The target is a response regulator from Methylobacterium.

Target sequence: MPDSSVLVVDDHPVILRACGMVFEEAHAAVYCASDVEEGYRCFVANRPAVVVADLTYRDGSLSGLALIARIRALAPEARILVFSMHDDPTVVARALAAGATGYLLKDTTTSDLLAAFHRVRAGMLSIDHRLAIARREAMPHRFRQDIRQDTRHHTRSLS

Starting minibinder: NDKDELKELLKNSDEETYVWFLFFILYKLEKKRIKNGGKEVVYLTKEEQEEVIKDFLEFMKEEEQ

Predicted starting complex, target first:
């Protein structure tokens, strides 16, 4: 019996449908919820292996952050993948601090969504590559200096 | 444990502290990329996540002094 299950929480019917198709093709049992209260009740009832959650809902700006925190308070080992339009570093940081296991931007491929799902299911922290590419500009000066030193020791020179 | 300590620290912290936590994660990813010959790395194992949390908590204690 497959032990793979996913709860998708998003207030956009198109996202629920698209994610449902992707995860059903991957042979996961799929649960859907269209708001944070339904999402929490569904989590409690079904204890899915992974939660895929949006951050913003019609009832508030970032109510997905509260959902993540509630789930993690109930189930400290819960595996939560954020699937969001928000790329603001503060929003990303708050989601990860709330207990998200991964963060994926919605403008993505089926292949990347599935890869992120599998990493998160395994308990690996999974970060959208576009956020990793931008990290140098957002990183405090102290960390940028350390990375330059490591680059000189371990990597090919850029020409 | 360190995860519980992290939760307590961040519960009452400001946005700058959350952004510092993110930068510790990104720094770990970048060091991992360099160590792997520049190959893109977008994930941390559970052990690596624990290391990041420990390093971040140590950093925050030093800033208190």
């Amino acid at each position: 019996m497959p032990d793979s299950s996913v709860l998708v929480v998003d207030d956009h019917p198109v996202i629920l449908r698209a994610c449902g198709m992707v995860f059903e093709e991957a042979h996961a049992a799929v649960y859907c919820a269209s708001d944070v209260e339904e999402g929490y009740r569904c989590f409690v009832a079904n204890r899915p292996a992974v939660v895929v959650a949006d951050l913003t809902y019609r009832d508030g700006s970032l109510s997905g952050l509260a959902l993540i925190a509630r789930i993690r308070a109930l189930a400290p080992e819960a595996r939560i993948l954020v699937f969001s339009m928000h790329d603001d570093p503060t929003v990303v940081a708050r989601a990860l601090a709330a207990g998200a296991t991964g963060y994926l931007l919605k403008d993505t491929t089926t292949s990347d969504l599935l890869a992120a799902f599998h990493r998160v299911r395994a308990g690996m922290l999974s970060i959208d590559h576009r956020l990793a590419i931008a990290r140098r500009e957002a990183m405090p000066h102290r960390f940028r200096q350390d990375i330059r030193q490591d680059t000189r020791h371990h990597t090919r020179s850029l020409s | 444990n360190d995860k519980d300590e992290l939760k307590e620290l961040l519960k009452n912290s400001d946005e700058e502290t959350y952004v510092w936590f993110l930068f510790f994660i990104l720094y770990k990813l970048e060091k991992k990329r360099i160590k792997n010959g520049g190959k893109e790395v977008v994930y941390l194992t559970k052990e690596e996540q624990e290391e990041v949390i420990k390093d971040f908590l140590e950093f925050m204690k030093e800033e208190e002094q």

All structures and binding outcomes here are computed predictions, and none has been measured in the laboratory.

The starting design is the incumbent, and the model cannot place it reliably on the target, so its contacts are unknown. What happens when F59Y adds a hydroxyl in the binder's third helix?

Prediction: The candidate ranks about the same, and the incumbent stays. Its placement remains uncertain.

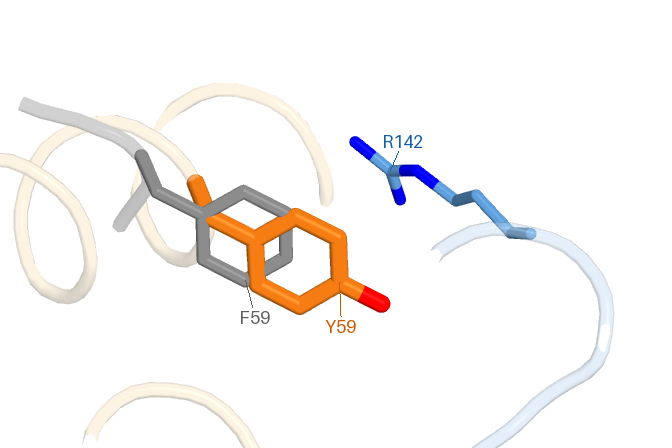
F59Y is shown with target R142, with the old side chain gray, the new one orange and the target's residues blue. The close-ups each come from a single predicted structure, whose polar contacts are dashed; some don't hold up in repeat predictions, and the text doesn't count them.

What does E40R do, reversing the charge of a binder loop residue with no established partner?

Prediction: Predicted affinity is essentially unchanged, so the substitution is dropped. R40 rests against target H129 without evident benefit.

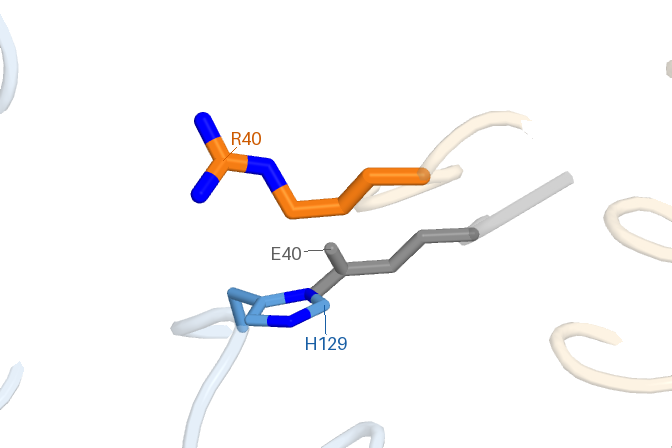
E40R is shown with target H129.

How does I25T fare, making a second-helix residue of unknown contacts smaller and more polar?

Prediction: It is expected to hurt, and I25 stays. Lost hydrophobic surface may be responsible, but there is no dependable complex to check.

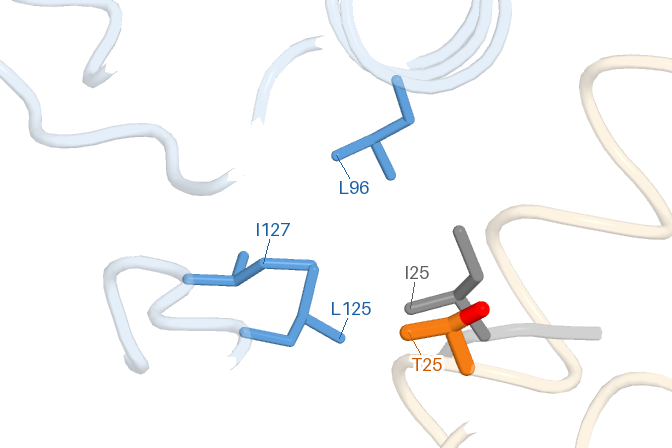
I25T is shown with target L96, L125 and I127.

What about F23R+V42D, which puts charges in place of two hydrophobic residues with undefined contacts, in the second helix and the following loop?

Prediction: The pair ranks level with the incumbent and is set aside. The binder still has no settled position.

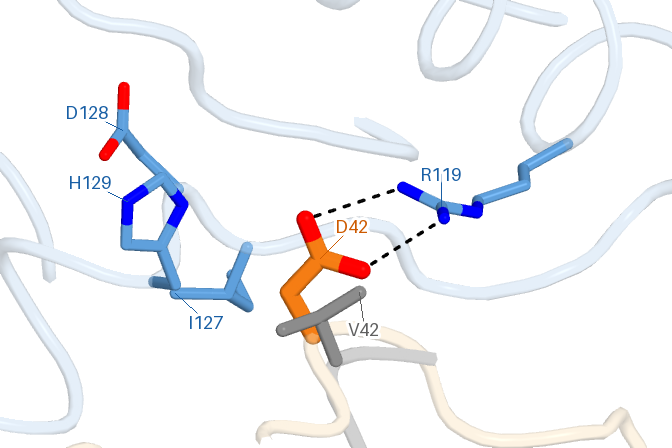
V42D is shown with target R119, I127, D128 and H129.

Binder L22, in the second helix, also has no assigned partner. What comes of trimming it with L22A?

Prediction: Predicted affinity is lower, so leucine remains. Alanine offers less to pack with, though the uncertain placement makes this explanation a guess.

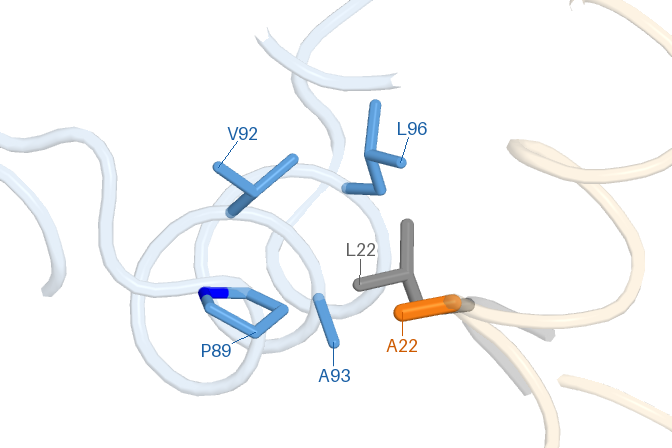
L22A is shown with target P89, V92, A93 and L96.

How does F21Y+Y27M compare, altering two second-helix aromatics whose contacts are unresolved?

Prediction: It is computed to be roughly neutral, and the starting design stays. No reliable binding arrangement emerges.

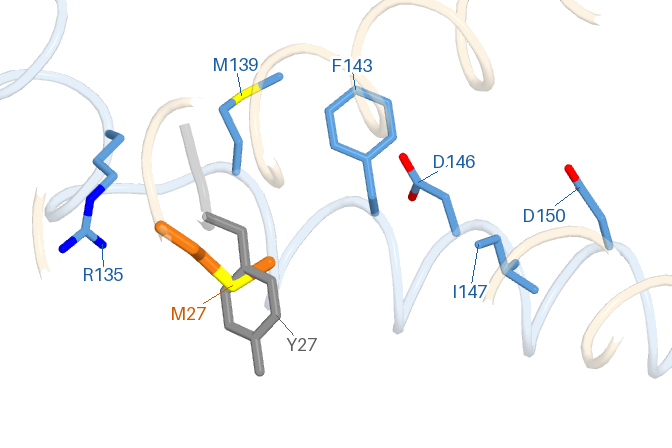
Y27M is shown with target residues including M139, F143, D146 and I147.

What if F23Y keeps the ring of binder F23, still without known partners, and adds a hydroxyl?

Prediction: The candidate ranks better and becomes the incumbent. Y23 hydrogen-bonds to the backbone of target A138 and packs against A138, M139, P140 and F143. A ring with a polar tip plausibly helps fix the helix on this largely nonpolar patch.

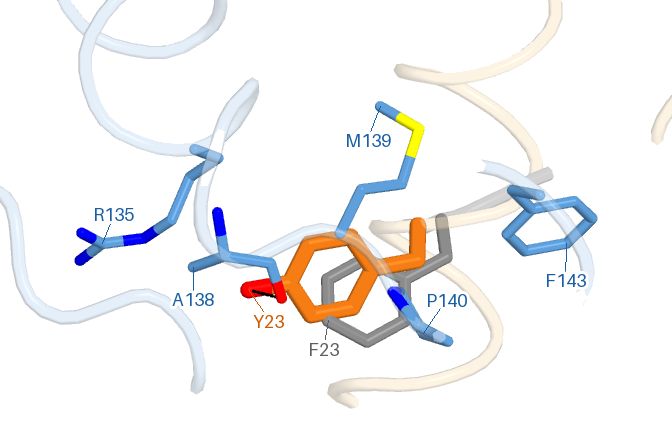
F23Y is shown with target R135, A138, M139, P140 and F143.

In the second helix, binder Y27 now touches target M139, F143 and I147 and hydrogen-bonds to D146, while binder R33 lies against the similarly charged target R136. What follows from Y27M+R33D?

Prediction: The candidate is predicted to bind far more weakly and is discarded. It loses its defined position. Removing the tyrosine's contacts may outweigh any relief of repulsion, but the two effects cannot be separated.

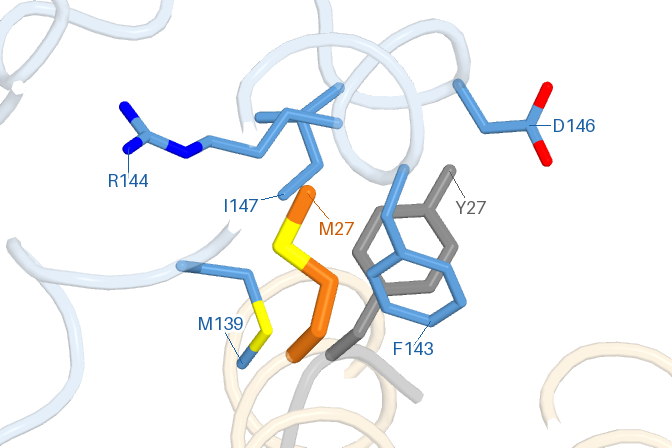
Y27M is shown with target M139, F143, R144, D146 and I147.

On the same helix, binder E15 touches target T90, and binder E30 meets target I147 and forms a salt bridge with R136. How does E15Q+E30Y rank?

Prediction: It ranks worse, and both glutamates stay. The placement becomes uncertain, perhaps because the salt bridge is gone, though either substitution could contribute.

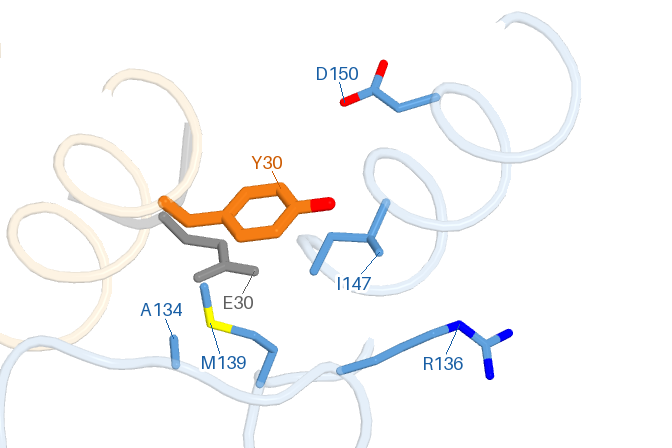
E30Y is shown with target residues including R136, M139 and I147.

Binder L22 sits against target P89 and V92. What does swapping it for its isomer, L22I, do?

Prediction: Predicted affinity is much lower, so L22 is kept. The model no longer settles on a complex, suggesting that branching next to the backbone fits poorly here.

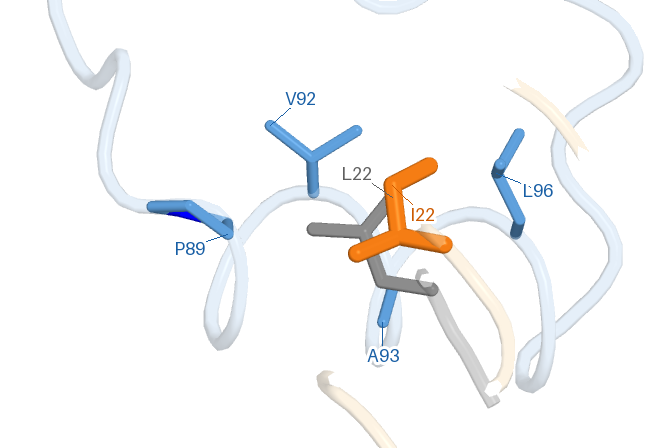
L22I is shown with target P89, V92, A93 and L96.

Binder F24, in the second helix, contacts target F143. What is the effect of F24L?

Prediction: The substitution is computed to be unfavorable and is dropped. The binder's position becomes unreliable, possibly because leucine replaces the contact between two aromatic residues poorly.

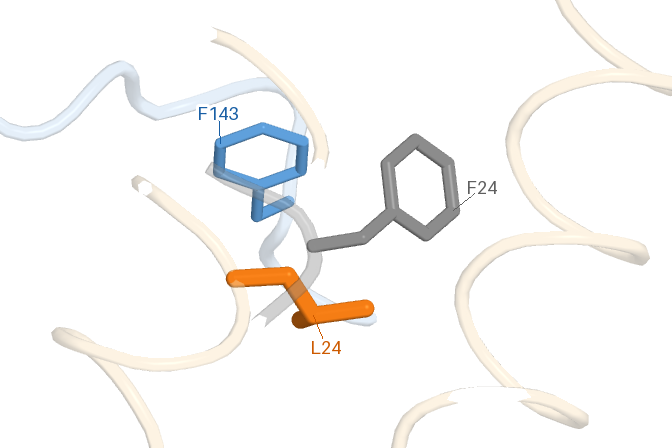
F24L is shown with target F143.

What happens when E15D shortens the binder glutamate beside target T90 while keeping its charge?

Prediction: This candidate is predicted to bind more tightly and takes over, carrying E15D+F23Y. D15 still touches T90 and gains a salt bridge with target R94, probably because the shorter side chain positions its charge better. Elsewhere, binder F21 gains target L96 and A97, while binder Y27 leaves target M139.

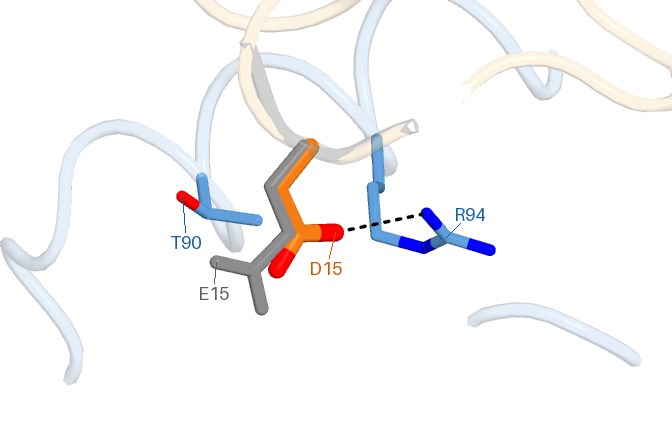
E15D is shown with target T90 and R94.

Binder Y23 hydrogen-bonds to target A138 and lies against M139, P140 and F143. How does Y23I fare?

Prediction: It ranks far worse, and tyrosine stays. I23 only grazes A138, and binder W20, Y27 and E30 lose contact with target R142, D146 and I147, respectively. Isoleucine seems too short to span the patch.

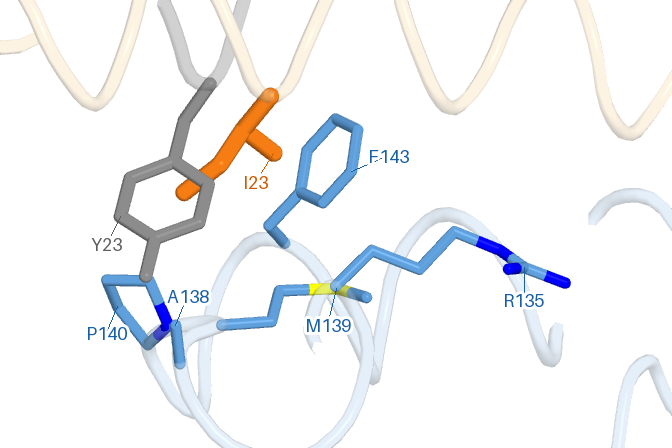
Y23I is shown with target R135, A138, M139, P140 and F143.

Binder V19, early in the second helix, touches target P89 and T90. What does enlarging it with V19F do?

Prediction: It is expected to hurt considerably, so V19 remains. F19 touches the same residues, but binder D15 loses target T90 and its salt bridge to R94, and binder F21 loses target A97. The ring may wedge this end of the helix away.

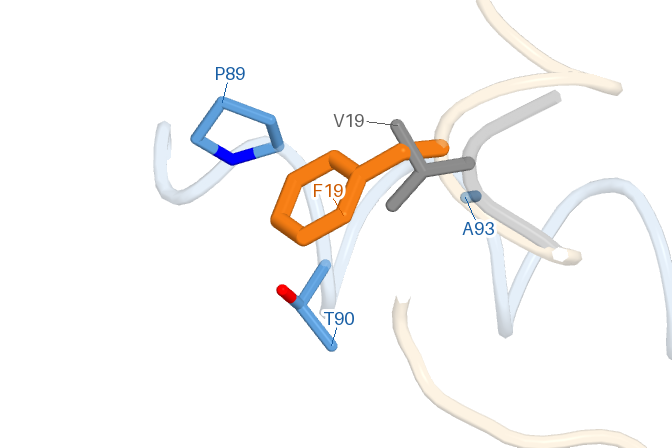
V19F is shown with target P89, T90 and A93.

Binder Y18, in the second helix, covers target A93, R94 and A97. In the loop, binder V42 touches target R119 and H129 and shares a backbone hydrogen bond with I127. What about Y18A+V42N?

Prediction: Predicted affinity is much higher, and both substitutions join the incumbent. N42 keeps the I127 bond and adds hydrogen bonds to the backbone and side chain of H129. A18 still touches A93 and R94, and binder L10 and S13 now hydrogen-bond to target R94, although binder W20 and F21 lose some packing. Alanine may make room around R94 while asparagine secures the loop, but neither can be credited alone.

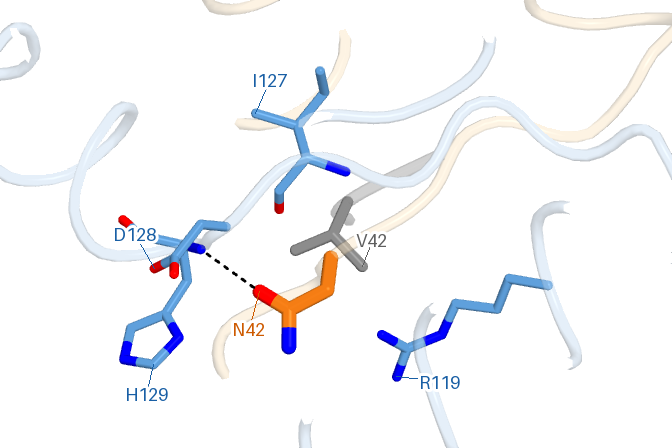
V42N is shown with target R119, I127, D128 and H129.

Binder E40 touches target H129 and I133 and forms a salt bridge with R136. Binder K46, in the third helix, meets target G123 near the positive R79. Where does E40P+K46Q land?

Prediction: Its rank is about the same, and the incumbent holds. P40 retains only H129, Q46 merely brushes the target, and binder E30 and R33 stop packing against R136. Reduced repulsion may offset the lost contacts.

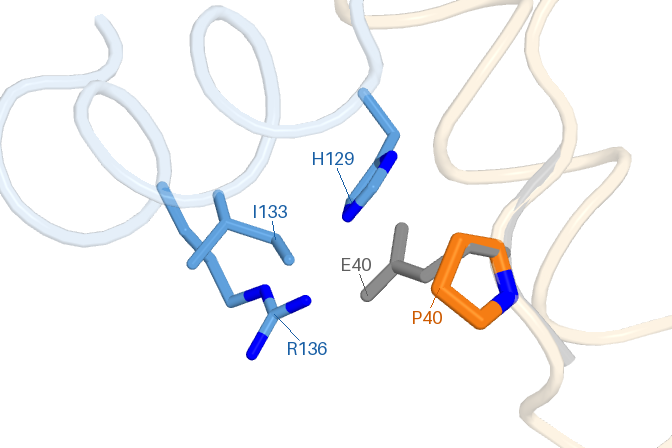
E40P is shown with target H129, I133 and R136.

Binder L22 now contacts target P89, V92 and A93, and binder F24 still meets target F143. What results from L22V+F24I?

Prediction: The pair is computed to be strongly unfavorable and is dropped. V22 misses P89, while I24 keeps F143. Binder S13 and A18 lose contacts with target R94, and binder Y23 leaves F143, although binder V19 gains P89 and F59 gains F143. Two smaller side chains branched near the backbone may shift how the helix sits.

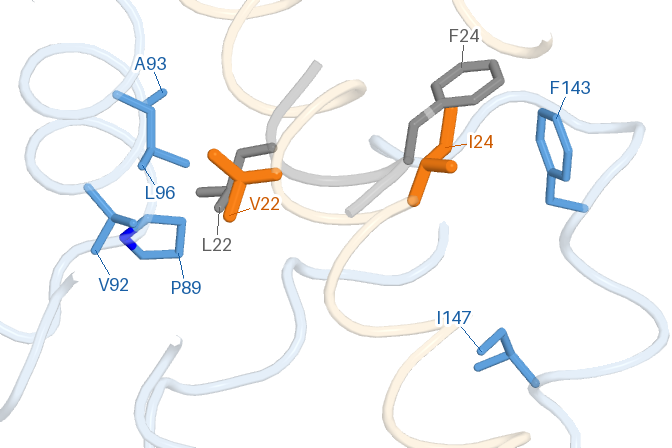
L22V+F24I is shown with target P89, V92, A93, L96, F143 and I147.

Binder L10, in the first helix, touches target A97 and hydrogen-bonds through its backbone to R94. With binder L22 against target P89, V92 and A93, how does L10I+L22A compare?

Prediction: It ranks far worse, and both leucines stay. No dependable complex forms. L22A was unfavorable alone, so lost packing there is a likely contributor, while the role of L10I is unresolved.

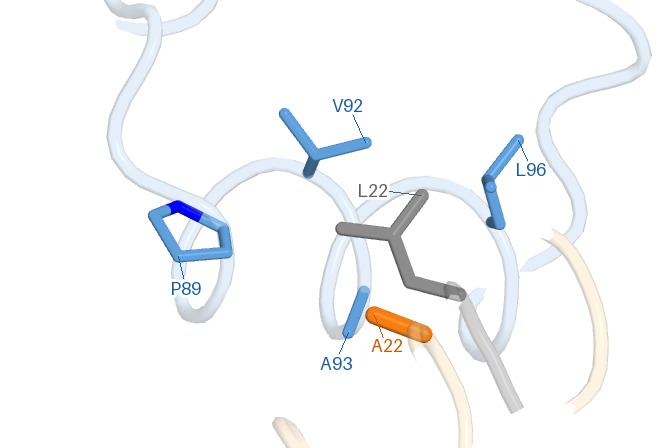
L22A is shown with target P89, V92, A93 and L96.

Binder L29, in the second helix, rests on target I127, while binder D55, in the third, has no consistent target partner. What does L29K+D55N do?

Prediction: The candidate is predicted to bind much more weakly and is not kept. Its placement is uncertain. Putting a charge into a hydrophobic contact is a plausible cause, though D55N may also matter.

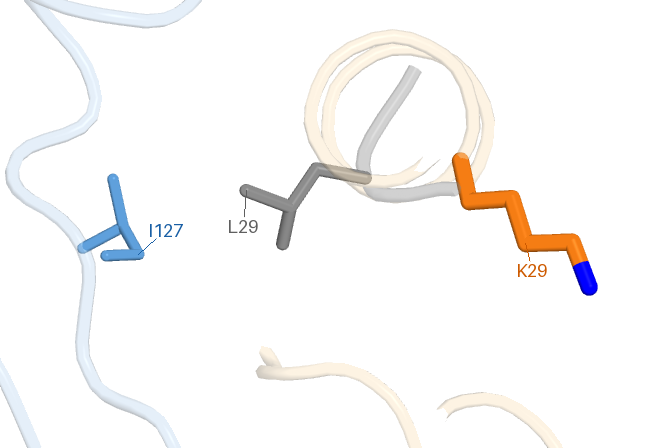
L29K is shown with target I127, with the candidate overlaid on the incumbent's pose.

The best design overall carries E15D+Y18A+F23Y+V42N. It ranks far better than the start, and its interface is predicted with confidence.

Final sequence: NDKDELKELLKNSDDETAVWFLYFILYKLEKKRIKNGGKEVNYLTKEEQEEVIKDFLEFMKEEEQ

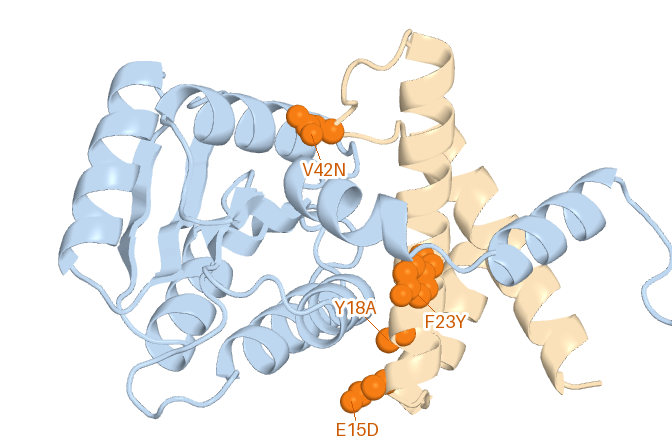
The final complex is shown with the target pale blue, the binder pale orange and the side chains that differ from the start as orange spheres.

What, then, does this target want from a binder? The predictions favor a helix with a closely fitted hydrophobic face. Binder position 22 prefers leucine against target P89, V92 and A93. Position 23 prefers tyrosine against target M139, P140 and F143, although its hydrogen bond to A138 is absent from the final model. Binder W20, F24 and Y27 add aromatic packing around F143, while binder I25 and L29 cover target L125 and I127.

Polar contacts flank this face. At one end, the predictions favor aspartate at binder position 15, paired with target R94. At the other, binder E30 and E40 form salt bridges with target R136, and the binder's loop pairs its backbone with target L125 and I127. A small alanine at 18 and an asparagine at 42, bonding to target H129, are favored as a pair.

The predictions argue against bulk at binder position 19, alanine or isoleucine at 22, aliphatic replacements for the rings at 23 and 24, and threonine at 25. More tentatively, since the evidence comes from paired substitutions, they also discourage a charge at 29 and the loss of Y27 or E30.